# Fitting a nanobody to a bacterial ABM domain protein

The site on this bacterial ABM domain-containing protein posed a mixed chemical problem. Its helices and loops set nonpolar side chains beside exposed backbone and charged residues, so a nanobody had to cover greasy surface without stranding polar groups. All structures here were modeled, and every effect on binding is a prediction rather than a measurement.

Target: MQAHTEALEITTFRLQDCTWRTFLRANAEVDAWLRRQPGFRWRRIARRRDGTVVDMLLWDSVAHGTAAARRLMRELRGAAIHALIDPNTVSWDIAPVQHVSGEARDGREADAETETDSLAA

Starting nanobody: QWQLVESGGGLVQAGGSLRLSCTASGFTVSDNVVGWYRQTAGNEREWVAFITSGGSIFYADSVKGRFTISRDNAKNTVYLQMNSLKPEDTAVYYCATSRVSSMRYTRYWGQGTPVTVSS

The two are predicted to dock like this:
């Protein structure tokens, strides 16, 4: 009944004593893989002042992101990224986007398929 | 049972060379990321080099140009050729891999092989 909404996947972690440049080089393989995944929109990687990495991916839906996460762990299990991340620090979550502002996006078309956001009054 | 066994460490003079070996059992080195870390006195542990399942190779800046990692799939073994050794390379060298399943992974370590570089 409800229209699908895009989903934001957020992964946070600390690096295993490697430079930022080395980490980014390792991500070239992941970026190429992501471009082939159904429902992938974009990726943003940021760092907090304490060095924590925040890896954000936008998907067409929670289902797309969850399926891709499982494929990644299977298809890229031998990838460089897994040697560079401290596994004891990983936090992963994915959530449907509930609000968008600032850019013209087709989110309003998805909102038209839901019961209308204007009913929030 | 995933296991890693290192060998080849020892005492060597500065400028010398050593070749470390890491033989894996319970998994195939060509399907996993496998590499070397080292731990110096004072409890520093640092990443040194690794080779991915796809064959891509990464080196820490401190060893680039002096160390070479390689893999022999038939022997299920990863090597670290260490040339132009410096006293600062003195450490216990550990072979490691990451076992990836579901949404988490575990790092497996060998027991380590000591390397001492005398000045």
């Amino acid at each position: 009944m409800q229209a699908h909404t895009e989903a934001l996947e957020i992964t946070t972690f600390r690096l295993q004593d490697c430079t930022w440049r080395t980490f980014l080089r390792a991500n070239a393989e992941v970026d190429a893989w992501l471009r082939r995944q159904p429902g992938f929109r974009w990726r943003r990687i940021a760092r907090r002042r304490d060095g924590t990495v925040v890896d954000m991916l936008l998907w067409d839906s929670v289902a797309h992101g969850t399926a891709a996460a499982r494929r990644l762990m299977r298809e890229l299990r031998g990838a460089a990224i897994h040697a560079l991340i401290d596994p004891n620090t990983v936090s992963w979550d994915i959530a449907p986007v509930q609000h968008v502002s600032g850019e013209a996006r087709d989110g309003r078309e998805a909102d038209a398929e839901t019961e209308t956001d204007s009913l929030a009054a | 049972q995933w296991q890693l066994v290192e060998s080849g460490g020892g005492l060597v003079q500065a400028g010398g060379s050593l070749r470390l070996s890491c033989t894996a059992s319970g998994f195939t080195v060509s399907d996993n990321v496998v590499g070397w870390y080292r731990q110096t006195a004072g409890n520093e542990r640092e990443w040194v080099a690794f080779i991915t399942s796809g064959g891509s190779i990464f080196y820490a800046d401190s060893v680039k140009g002096r160390f070479t990692i390689s893999r022999d799939n038939a022997k299920n073994t990863v090597y670290l050729q260490m040339n132009s050794l410096k006293p600062e390379d003195t450490a216990v060298y550990y072979c490691a891999t990451s076992r990836v399943s579901s949404m988490r992974y575990t790092r497996y370590w060998g027991q380590g092989t000591p390397v001492t570089v005398s000045s």

Numbering is sequential along each chain, with no antibody scheme, and residues belong to the binder unless assigned to the target. Each variant was compared with the parent sequence, the best design up to that point.

## 1. F58Y

Phe58 in CDR2 lay against the target's helical residues Arg25, Ala26 and Ala80. In the presence of F58Y, predicted binding appeared enhanced, and the swap was kept. Tyrosine had the same neighbors, while framework Tyr37 gained contact with target Gln16. The local contacts did not explain the gain.

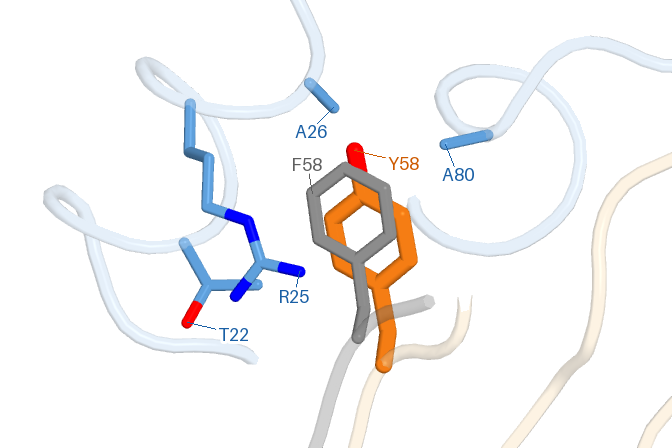
F58Y, with the old side chain gray, the new one orange, and target Thr22, Arg25, Ala26 and Ala80 blue. Dashes in these pictures mark polar contacts in a single prediction; the text goes by what most predictions agree on, which may be fewer bonds.

## 2. S53Y

Ser53 in CDR2 rested on target loop residue Gly78, their backbones hydrogen-bonded. With S53Y, computed affinity stayed about where it was, so serine remained. Tyrosine preserved that bond, reached target Leu76 and hydrogen-bonded to target Glu29, perhaps only repaying the cost of desolvation.

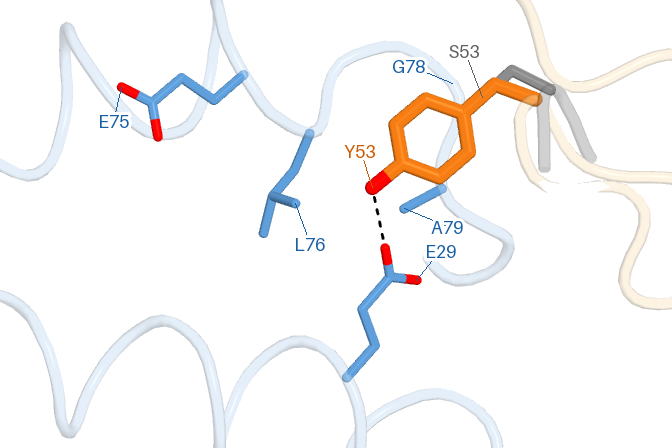
S53Y near target Glu29, Leu76 and Gly78.

## 3. S98V

Ser98 in CDR3 touched target His82 and hydrogen-bonded to its backbone. Adding S98V was predicted to make binding weaker, and it was dropped. Valine kept the touch but had no hydroxyl for the bond, a likely cause. The Asp61 salt bridge to target Arg21 and the Arg107 bond to target Gln16 also disappeared.

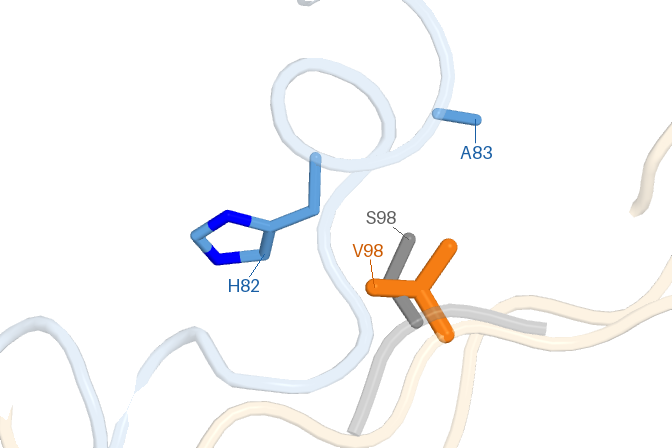
S98V beside target His82 and Ala83.

## 4. N32S

Asn32 in CDR1 only grazed target Arg77 and Gly78. In silico, N32S did not appreciably alter affinity, and the parent sequence stood. Serine still brushed target Gly78, suggesting a peripheral position with little at stake.

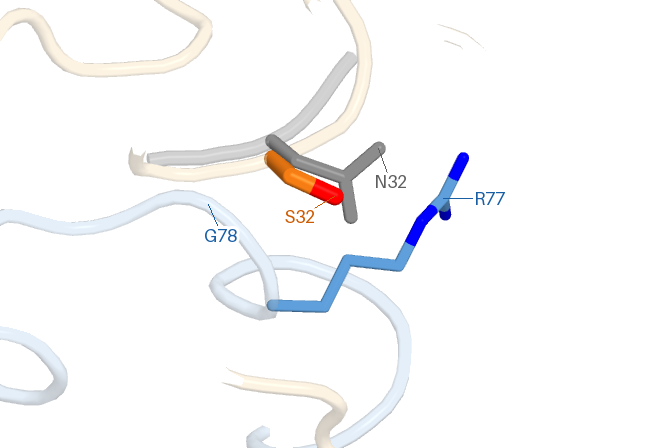
N32S near target Arg77 and Gly78.

## 5. F50Y

Phe50 in CDR2 covered a helical patch of target Ala80, Ala83 and Leu84. In the presence of F50Y, modeled binding appeared greatly diminished, so phenylalanine stayed. The variant could not be placed reliably on the target. Plausibly, burying a hydroxyl against these nonpolar side chains cost too much.

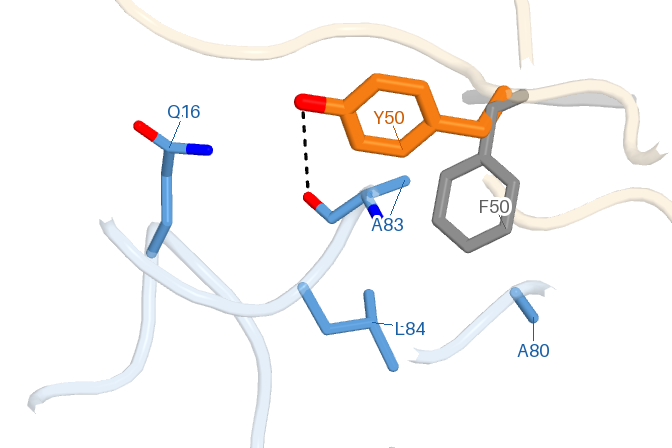
F50Y with target Gln16, Ala80, Ala83 and Leu84.

## 6. Y58M

Tyr58 lay across target Arg25, Ala26 and Ala80. With Y58M, predicted affinity held roughly level, and tyrosine was retained. Methionine settled against target Thr22 and Arg25, while the Ile57 backbone lost its bond to that arginine. An aromatic ring was apparently dispensable here.

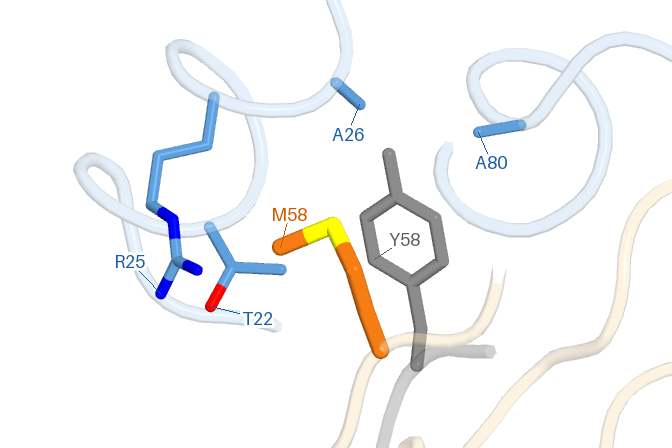
Y58M among target Thr22, Arg25, Ala26 and Ala80.

## 7. Y105L

Tyr105 in CDR3 contacted target His82, Ile85 and Pro87 and hydrogen-bonded to that isoleucine's backbone. Adding Y105L made computed binding tighter, and it joined the parent sequence. Leucine gave up the bond but kept those neighbors and reached target Val90. A better aliphatic fit may have outweighed the losses, which included the Asp61 salt bridge to target Arg21.

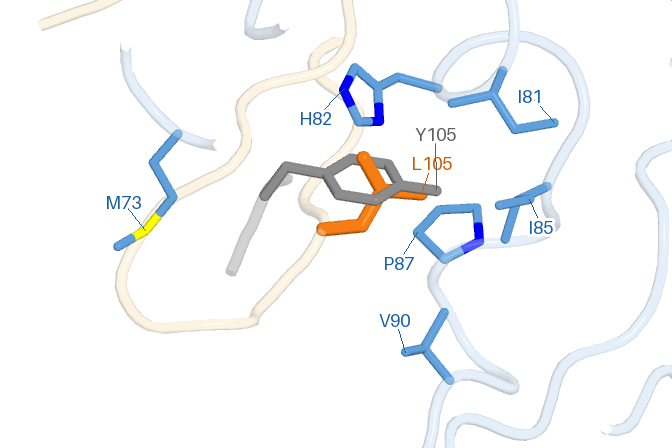
Y105L among target His82, Ile85, Pro87 and Val90.

## 8. M103F

Met103 in CDR3 leaned on the target's helical Ala69 and strand residue Trp92. In silico, M103F left affinity essentially unchanged and was not adopted. Phenylalanine met the same partners, so either hydrophobic side chain seemed adequate.

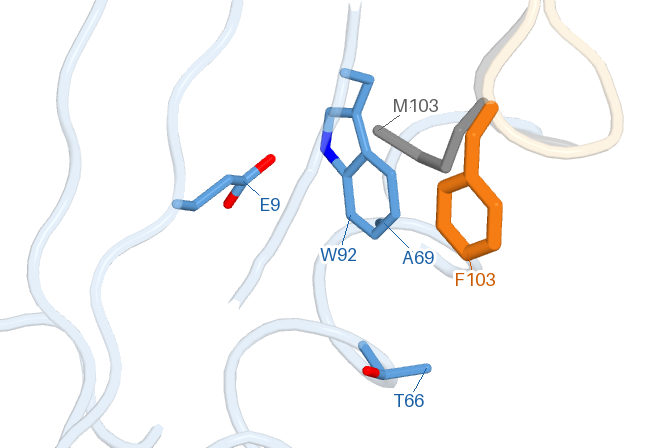
M103F against target Ala69 and Trp92.

## 9. S101G

Ser101 in CDR3 scarcely reached target Met73. In the presence of S101G, predicted binding appeared unaffected, and serine stayed. Glycine was equally marginal, and Met103 slipped off target Ala69 without evident cost, suggesting that neither contact contributed much.

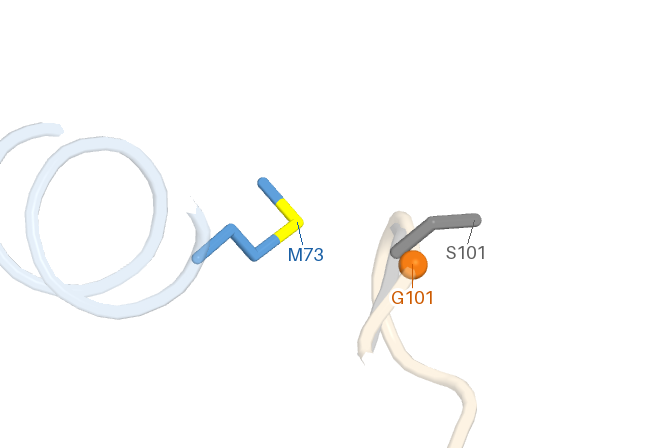
S101G near target Met73.

## 10. S98Q

Ser98 still held its hydrogen bond to the backbone of target His82. With S98Q, modeled affinity fell sharply, and the swap was discarded. Glutamine touched the histidine without bonding, while Val33 lost target Gly78 and Leu105 lost target Ile85. Taken with the valine result, this suggested that the position needed both polarity and a short reach.

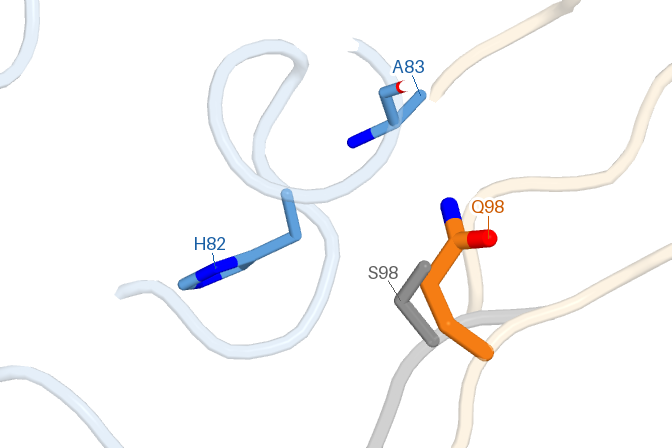
S98Q beside target His82 and Ala83.

## 11. R107L

Arg107 in CDR3 hydrogen-bonded to target Gln16 and the backbone of target His82 and Ile85, while lying against target Ala83 and Pro87. Adding R107L was predicted to make binding far weaker, so arginine remained. No dependable bound arrangement emerged. Leucine's side chain cannot donate hydrogen bonds, and it probably left the guanidinium group's partners unsatisfied.

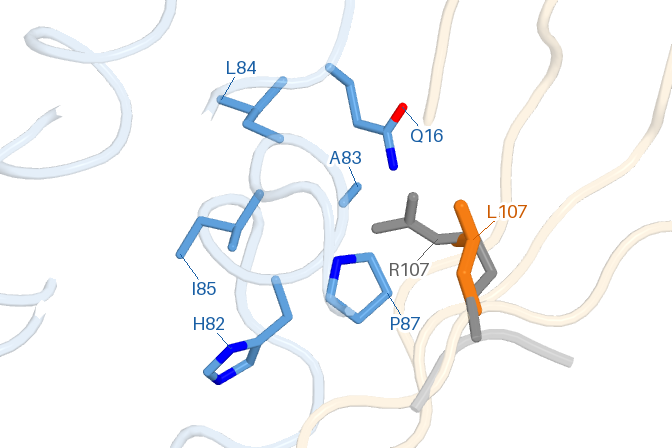
R107L with target Gln16, His82, Ala83, Ile85 and Pro87.

## 12. S53T

In this parent sequence, Ser53 bonded to the backbone of target Gly78 through both its own backbone and its hydroxyl. In silico, S53T lowered affinity greatly and was rejected. Threonine kept the packing and the backbone pairing but lost the side-chain bond. Tyrosine had been tolerated without that bond, so threonine's beta branch may have been the greater problem.

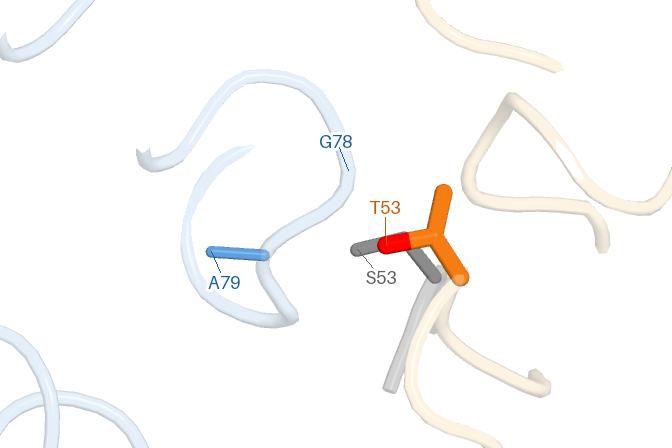
S53T beside target Gly78 and Ala79.

## 13. L105I

Leu105 nestled among target His82, Ile85, Pro87 and Val90. In the presence of L105I, computed binding appeared diminished, and leucine was kept. Isoleucine traded target Ile85 and Val90 for target Met73. Because these isomers are similarly hydrophobic, shape probably made the difference.

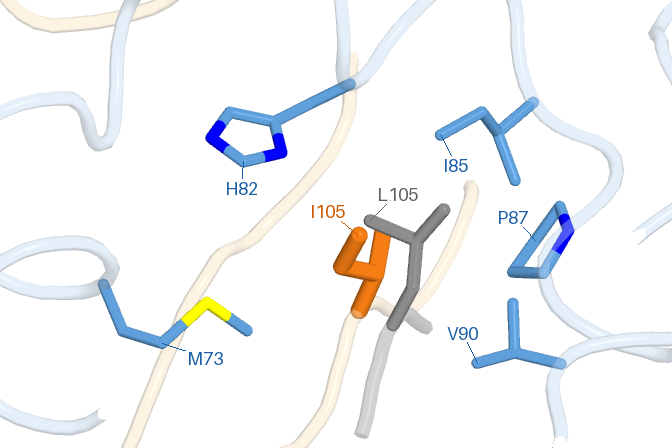
L105I among target Met73, His82, Ile85, Pro87 and Val90.

## 14. F50N

Phe50 still sat over target Ala80, Ala83 and Leu84. With F50N, predicted affinity dropped steeply, and the parent sequence stood. The modeled complex was too uncertain for contacts to be read. As with tyrosine, a polar group likely suited this patch poorly, and asparagine also offered less surface to cover it.

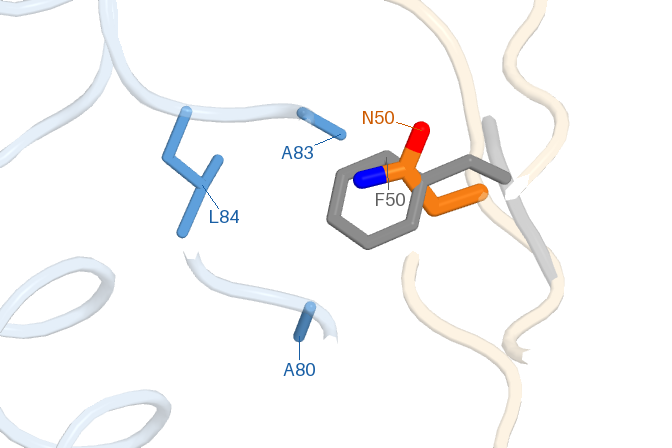
F50N, laid onto the earlier design's pose, with target Ala80, Ala83 and Leu84.

## 15. V33S

Val33 in CDR1 pressed against target Gly78 and Ala83. Adding V33S made modeled binding much weaker, so valine stayed. The variant found no convincing placement. Valine's methyl groups presumably filled space beside these small target residues that a polar serine could not.

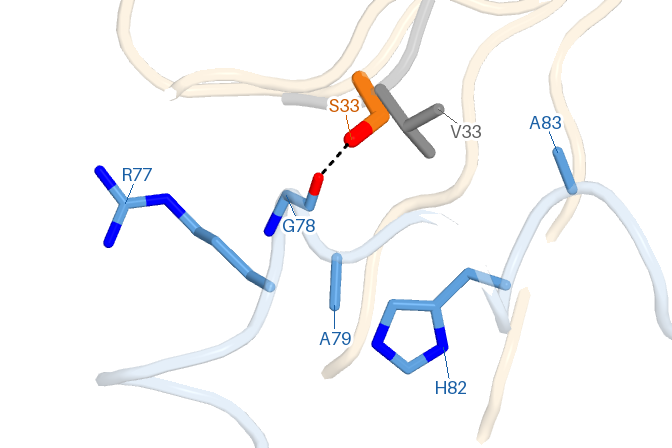
V33S near target Gly78, His82 and Ala83.

## 16. D31T

Asp31 in CDR1 skimmed target Arg77 and Gly78. In silico, D31T had little effect on affinity and was set aside. Threonine made the same glancing contacts, implying that the negative charge had gained little from the nearby arginine.

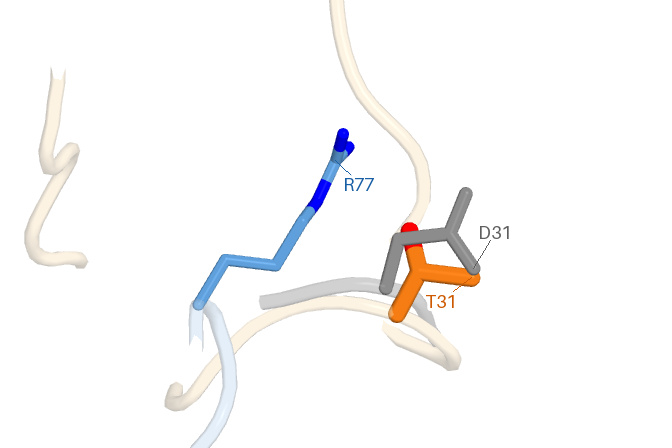
D31T near target Arg77.

## 17. T52S

Thr52 in CDR2 abutted target Ala80. In the presence of T52S, predicted binding appeared much the same, and threonine remained. Serine maintained the contact, although Val33 drew away from target Gly78. The threonine methyl seemed to matter little.

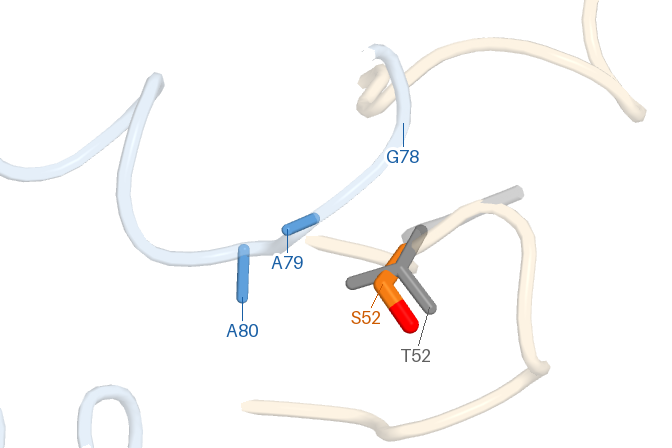
T52S beside target Gly78, Ala79 and Ala80.

## 18. F50M

The Phe50 ring spanned target Ala80, Ala83 and Leu84. With F50M, computed affinity rose, and the swap was carried forward. Methionine covered the same patch. In the framework, Trp47 now bonded to the backbone of target Asp17 through its own backbone instead of its side chain, and Trp109 reached target Gln16. Glu46 lost a like-charge encounter with target Asp17, though Lys64 acquired one with target Arg25. A flexible side chain that stayed nonpolar may have let the framework seat better.

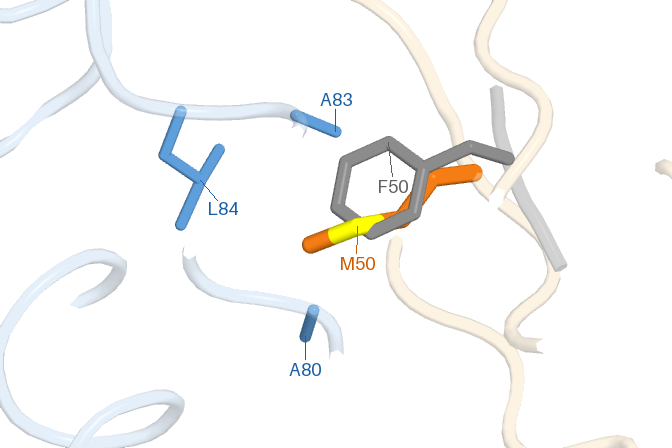
F50M against target Ala80, Ala83 and Leu84.

## The best design and what the target wants

The best design combined F58Y, Y105L and F50M. It was predicted to bind far better than the start, with a confidently modeled interface.

Final nanobody: QWQLVESGGGLVQAGGSLRLSCTASGFTVSDNVVGWYRQTAGNEREWVAMITSGGSIYYADSVKGRFTISRDNAKNTVYLQMNSLKPEDTAVYYCATSRVSSMRLTRYWGQGTPVTVSS

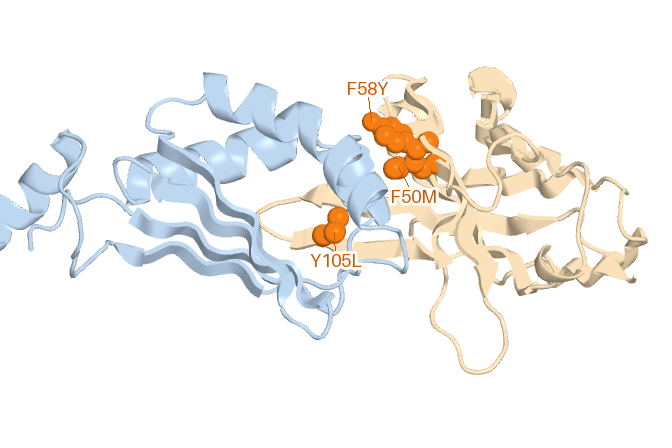
The final complex, with the target pale blue, the binder pale orange and side chains changed from the start as orange spheres.

The predictions favor nonpolar cover for the target's Ala80, Ala83 and Leu84, supplied by valine at binder position 33 and by methionine, ahead of phenylalanine, at 50. They also favor precise hydrogen bonds to the adjoining target backbone, from a short Ser98 and a long Arg107. Leucine is preferred to tyrosine or isoleucine at 105, against target His82, Ile85 and Pro87. Position 53 pairs its backbone with target Gly78 and accepts serine or tyrosine, while at 58 tyrosine is preferred to phenylalanine and roughly matched by methionine.

The same predictions argue against polar groups at 33 and 50, larger side chains at 98, threonine at 53 and removal of the donors at 107. The swaps tried at 31, 32, 52, 101 and 103 made little difference, and extra contacts alone did not ensure tighter predicted binding.